Side-chain choices in a minibinder against an actinomycete HxlR-type protein

An arginine projecting from one of the target's helices is the most distinctive residue of this site, and in the starting model it met both acidic and hydrophobic side chains of the binder. The target is an HTH hxlR-type domain-containing protein from Actinomycetes, possibly represented here by a single domain. The binder was a 66-residue miniprotein that faced it with two helices and the loop between them.

Target sequence: MHDPNSQECQAIRRVLDVLGRSWAGPLLWAMLKGAERYGEIKAGAPGVSDAVLATRLREFTEHGLAERLVDPGPPVQVRYVLTDAGRDTRTLLGELQAYAARHPEVLR

Starting binder sequence: DEDEEDLEEALEEIESLFDAIDDILDDIIERNGGDDDDFEFTEEDQKEISRIFDEIEEIQDSYSSN

Modelled complex:
Amino acid sequence: MHDPNSQECQAIRRVLDVLGRSWAGPLLWAMLKGAERYGEIKAGAPGVSDAVLATRLREFTEHGLAERLVDPGPPVQVRYVLTDAGRDTRTLLGELQAYAARHPEVLR
Amino acid sequence: DEDEEDLEEALEEIESLFDAIDDILDDIIERNGGDDDDFEFTEEDQKEISRIFDEIEEIQDSYSSN
């Protein structure tokens, strides 16, 4: 009997609940390119508001894609560092970019 | 040690500022029923979050190059 709450369905849903949020892809991409401080991440996603950015960063940490580190220094730094799982999104986002390139008319 | 105590206070302040951001986000989520991908953020919400992050940056600058 099919169980709509099966482990496979929940895994797919949980990924999309995070990666399907607005700005999630662009923000992760900025972080994959090396942005770690809040201002660097924001600059890497032009147009994102502070409220959306703060929300997404909290979601990334709650889901284990990133960690917020407070380095006592010197210098004192607050950094959002991707976990191994967070860095692994490069492959997924790369496939999304390739798909968009192959099918631009579908995504307009 | 006074230098260690000053640094410890700065780190505690940063943590408190992140707690404040979390409280604001929790309030926004609760006001919006917790369901939408993009919540309707008021201008006051965005200004307050921006101000808190500016304060965190200021603390970092204060301890960046001693």
């Amino acid at each position: 009997m099919h169980d709509p709450n099966s482990q496979e369905c929940q895994a797919i849903r949980r990924v999309l609940d995070v990666l399907g949020r607005s700005w999630a892809g662009p923000l992760l991409w900025a972080m994959l390119k090396g942005a770690e401080r809040y201002g660097e991440i924001k600059a890497g996603a032009p147009g994102v508001s502070d409220a959306v950015l703060a929300t997404r960063l909290r979601e990334f940490t709650e889901h284990g894609l990133a960690e917020r580190l407070v380095d006592p220094g010197p210098p004192v730094q607050v950094r959002y560092v991707l976990t191994d799982a967070g860095r692994d999104t490069r492959t997924l986002l790369g496939e999304l970019q390739a798909y968009a390139a192959r099918h631009p008319e579908v995504l307009r | 040690d006074e230098d260690e105590e000053d640094l410890e206070e700065a780190l505690e302040e940063i943590e408190s500022l992140f707690d404040a951001i979390d409280d604001i986000l929790d309030d926004i989520i609760e006001r919006n029923g917790g369901d939408d991908d993009d919540f309707e953020f008021t201008e006051e919400d965005q200004k307050e979050i921006s101000r808190i992050f500016d304060e965190i940056e200021e603390i970092q600058d204060s301890y960046s190059s001693n």

Nothing was measured in a laboratory: every structure and every effect on binding was computed.

That arginine, target R58, lay against binder D22, L25 and D26 in helix 1. Further along the same helix, binder L11, I14 and F18 covered the target's strands and the proline-rich loop joining them. Helix 2 ran from target D50 and A51, past Y38 and R37, to V76 and V78. Each candidate carried one substitution in the binder and was compared with the best design so far.

Candidate 1. Q60→A was predicted to impair binding. Near the end of helix 2, the glutamine had rested against target V76, Q77 and V78 and hydrogen-bonded to the backbone of V78. Alanine kept only the V76 contact. Binder I14 also lost target V78, and binder E57 lost its salt bridge to target R37. A methyl group was probably too short to hold this strand, and it offered no hydrogen bond. The starting design was retained.

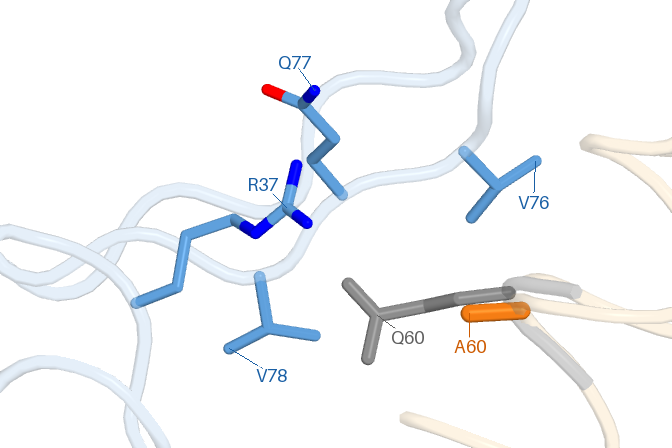
Q60→A beside target R37, V76, Q77 and V78, with the old side chain in gray, the new one in orange and target residues in blue. Here and below, any dashes link polar atoms that lie close in one sampled model; the text counts only contacts that most of the models share.

Candidate 2. With I14→D, predicted binding was far weaker. The isoleucine in helix 1 had covered target V70 and V78. The variant could not be placed reliably on the target, so its contacts are unknown. A likely explanation is that a carboxylate pressed against valines gives up water and finds no polar partner in return.

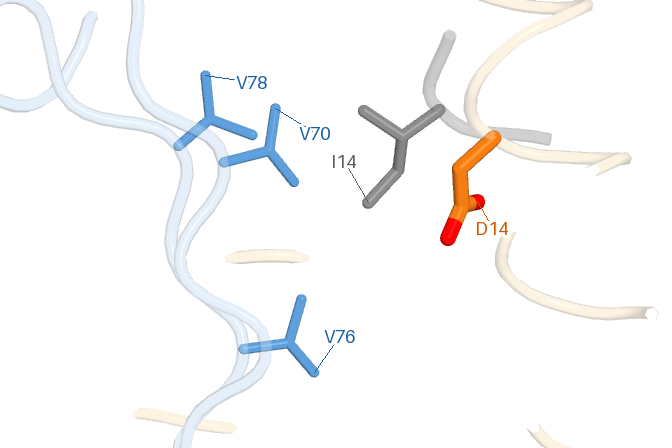
I14→D, overlaid on the earlier design's pose, with target V70, V76 and V78.

Candidate 3. Q60→E was predicted to improve binding. Glutamate kept the hydrogen bond to the target V78 backbone and the contacts with V76 and Q77, though not the packing against V78. It also formed a salt bridge with target R37, which binder E57 gave up, and binder Y63 gained a backbone-to-backbone hydrogen bond with target V76. Taken with the alanine result, this suggested that position 60 benefited from glutamine's reach and hydrogen bonding, and further from a negative charge. This became the best design so far.

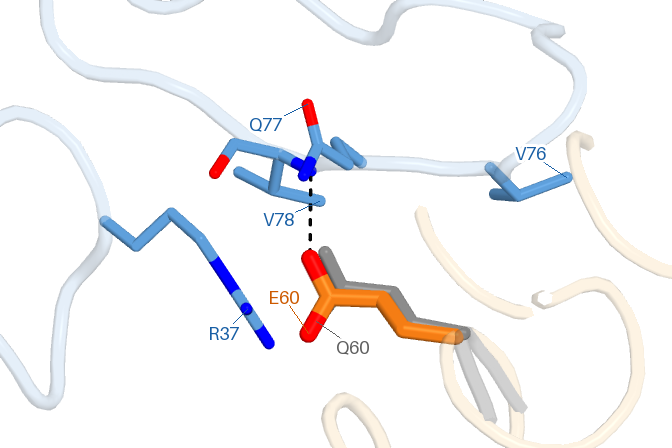
Q60→E with target R37, V76, Q77 and V78.

Candidate 4. S65→G left predicted binding about the same. The serine, in the binder's C-terminal tail, had only grazed target P74, and glycine made no lasting contact. There seemed to be little here to lose, and the substitution was not kept.

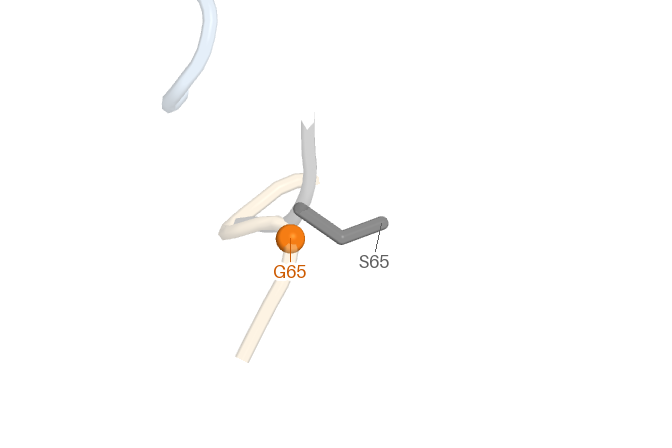
S65→G, with no target residue near enough to be drawn.

Candidate 5. D38→L made no appreciable difference to predicted binding. This aspartate in the connecting loop had brushed target S22, while leucine settled against nothing on the target. A hydrophobic side chain presumably needs a surface to cover before it can help, and the aspartate stayed.

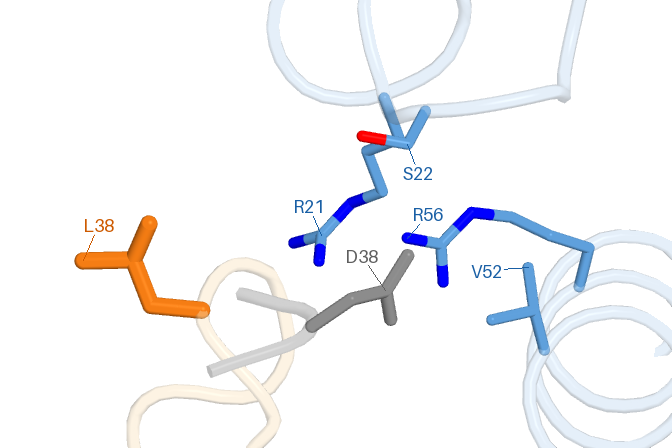
D38→L near target R21, S22, V52 and R56.

Candidate 6. Predicted binding was essentially unchanged by S65→D. Like glycine, aspartate lost the faint contact with target P74 and found no replacement. The backbone hydrogen bond between binder Y63 and target V76 also disappeared, which suggested that it contributed little. Serine was retained.

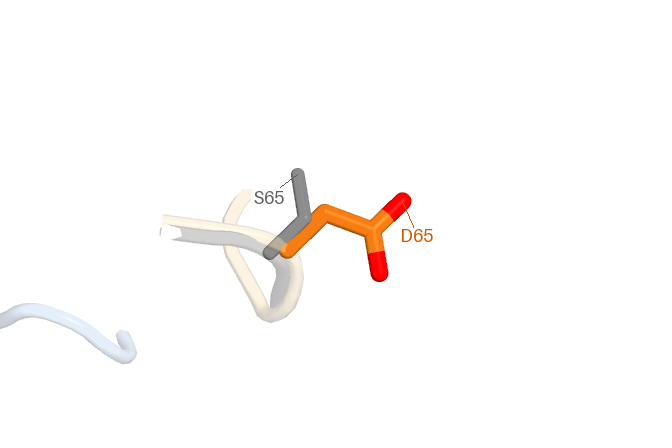
S65→D, with no target residue within drawing range.

Candidate 7. D37→W had little effect on predicted binding. This loop aspartate had formed salt bridges with target R21 and R56 in the starting model, but in the best design so far it only skimmed R21. Tryptophan spread over target D17, G20 and R21, while binder Y63 again lost its backbone hydrogen bond. The added contact brought no benefit, perhaps because that surface was largely polar, and it was not carried forward.

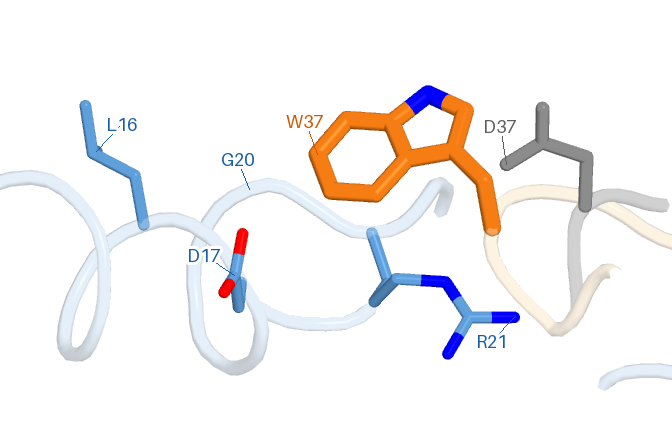
D37→W with target L16, D17, G20 and R21.

Candidate 8. I56→M weakened predicted binding. The isoleucine in helix 2 had been only just in reach of target V78, whereas methionine lay against it. Binder S64 gained a contact with target P75, and binder Y63 lost its backbone hydrogen bond. These contacts did not explain the decline. Isoleucine's compact, branched shape may have suited the packing between the binder's own helices better.

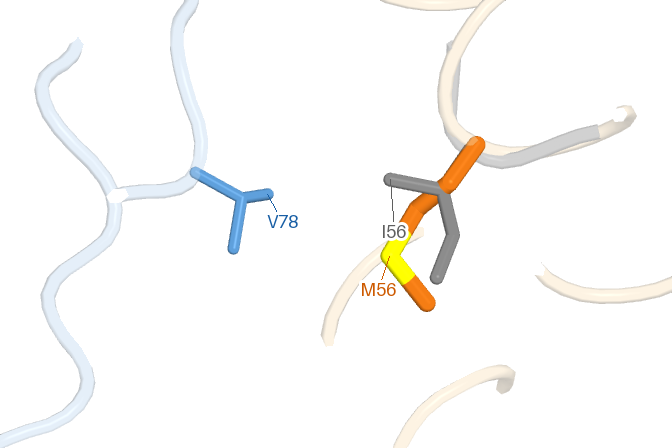
I56→M beside target V78.

Candidate 9. I56→P was predicted to impair binding severely. No dependable arrangement of the complex emerged. Because the isoleucine's contact with target V78 had been so light, the cause probably lay within the binder: proline lacks the backbone NH that a helix needs, and could have bent helix 2.

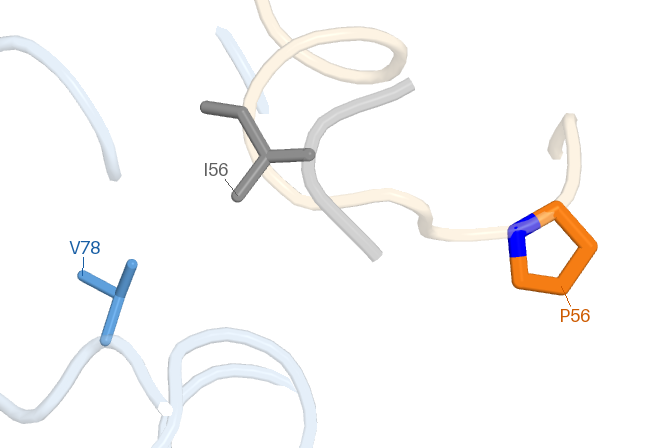
I56→P, superimposed on the earlier design's pose, beside target V78.

Candidate 10. Predicted binding was much weaker with I56→F. The ring made fuller contact with target V78 than isoleucine had, but binder L11 came away from target P72, and binder Y63 lost its backbone hydrogen bond. The extra bulk may have displaced the neighboring helix. All three replacements were consistent with a position that needed a compact, helix-compatible side chain, and isoleucine stayed.

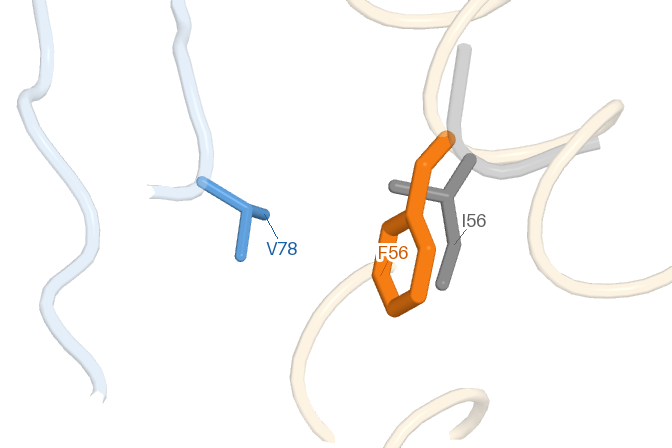
I56→F beside target V78.

Candidate 11. Q46→E strengthened predicted binding. Early in helix 2, the glutamine had hydrogen-bonded to the backbone of target A51. Glutamate bonded to the backbones of both target D50 and A51 and nestled against S49 and D50. These residues lie at the start of a target helix, where exposed backbone NH groups welcome a carboxylate. That capping apparently outweighed the nearby negative charge of target D50 and the loss of binder Y63's backbone hydrogen bond. The best design so far now carried Q60→E + Q46→E.

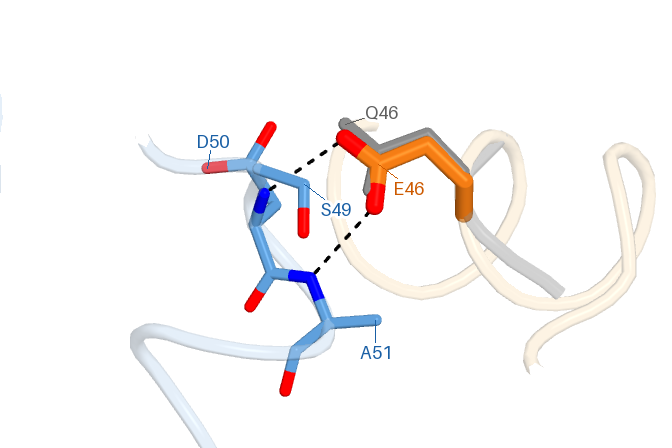
Q46→E with target S49, D50 and A51.

Candidate 12. L25→K was predicted to weaken binding sharply. The leucine in helix 1 had sat against target A54 and R58, and with lysine the modelled placement became too uncertain to read contacts from. Lysine probably both spoiled a hydrophobic contact and brought a positive charge up to the arginine. Leucine was kept.

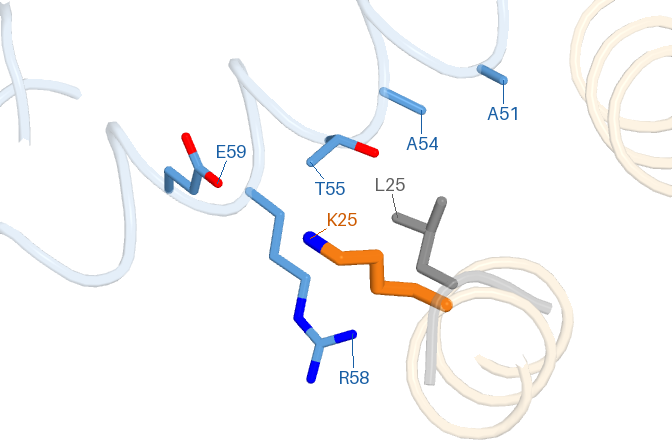
L25→K, shown with target A51, A54, T55, R58 and E59.

Candidate 13. With F18→L, predicted binding was stronger. Leucine in helix 1 touched the same target residues as phenylalanine, R68 and V78, so the visible differences lay elsewhere. Binder D22 gained a salt bridge with target R68, binder D61 gained one with target R37, and binder I56 closed onto target V78. Binder F53 lost its contact with target A54. The smaller side chain may have let the helices settle more closely against the strands. It joined the two glutamates in the best design so far.

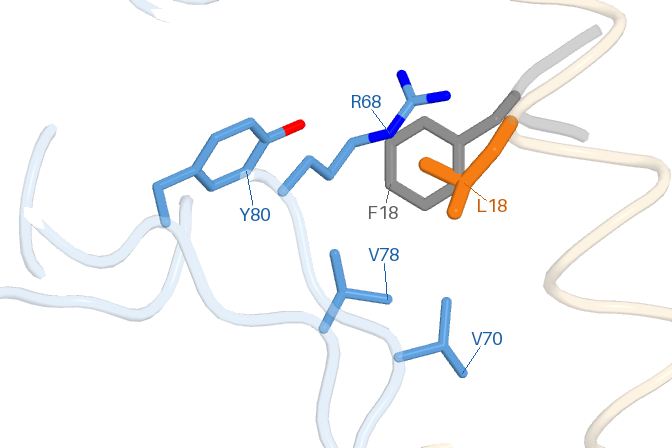
F18→L with target R68, V70, V78 and Y80.

Candidate 14. S65→G, tried again on this newer background, left predicted binding much as it was. Neither serine nor glycine held a persistent contact with the target. The tail again appeared to lie outside the working interface, and serine remained.

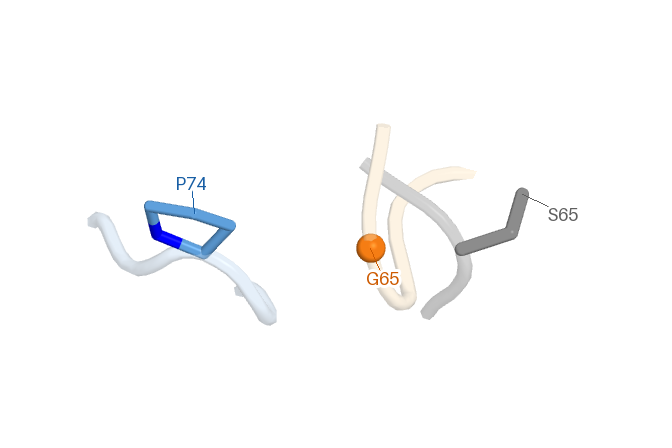
S65→G near target P74.

Candidate 15. E46→L was predicted to impair binding. Leucine still touched target D50, but it lost the contact with S49 and the hydrogen bonds to the D50 and A51 backbones. Removing the like-charge pairing with target D50 did not compensate. Across glutamate, glutamine and leucine, the results pointed to a need for a hydrogen-bond acceptor here, ideally a charged one, and glutamate stayed.

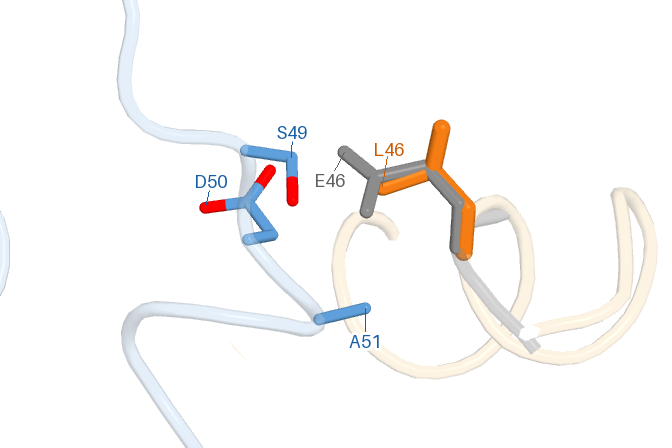
E46→L with target S49, D50 and A51.

Candidate 16. D22→F gave weaker predicted binding. The aspartate in helix 1 had formed a salt bridge with target R68. Phenylalanine instead lay against target R58 and R68, with its backbone hydrogen-bonded to R58. Binder E46 gained a hydrogen bond to target S49, and binder F53 regained target A54. However, binder F39, I56 and D61 lost their respective contacts with target T55, V78 and R37. A ring between the arginines seemed a poor exchange for a complementary charge, though the wider rearrangement may also have contributed. It was not kept.

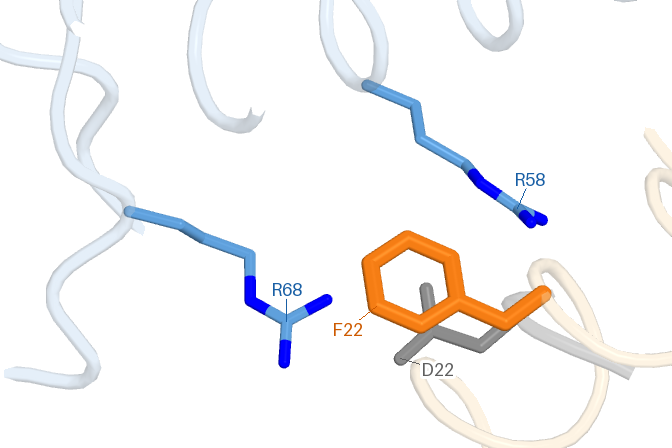
D22→F with target R58 and R68.

The best design overall was candidate 13, carrying F18→L + Q46→E + Q60→E. Its predicted binding was much stronger than that of the starting design, and its interface was modelled with confidence.

Final binder sequence: DEDEEDLEEALEEIESLLDAIDDILDDIIERNGGDDDDFEFTEEDEKEISRIFDEIEEIEDSYSSN

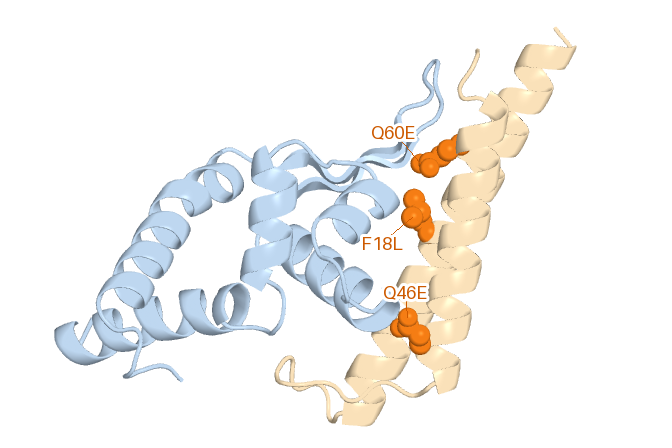
The final complex, with the target in pale blue, the binder in pale orange and the side chains that differ from the start as orange spheres.

For this target, the predictions favored a binder with aliphatic packing flanked by well-placed carboxylates. Binder I14 covered target V70, L18 lay against target R68 and V78, and L25 met target A54 and R58. Leucine was preferred to phenylalanine at 18, and isoleucine to every replacement at 56. Among the acids, binder E46 capped the target helix at D50 and A51, E60 engaged target R37 and the V78 backbone, and D22 paired with target R68. Binder D26, F41, I49 and F53 also belonged to the interface, but their requirements were untested.

The predictions argued against aspartate at binder position 14, lysine at 25, and methionine, phenylalanine or proline at 56. They also disfavored nonpolar replacements at 22, 46 and 60. The substitutions tried at 37, 38 and 65 changed little, and extra contact alone was no sign of stronger predicted binding.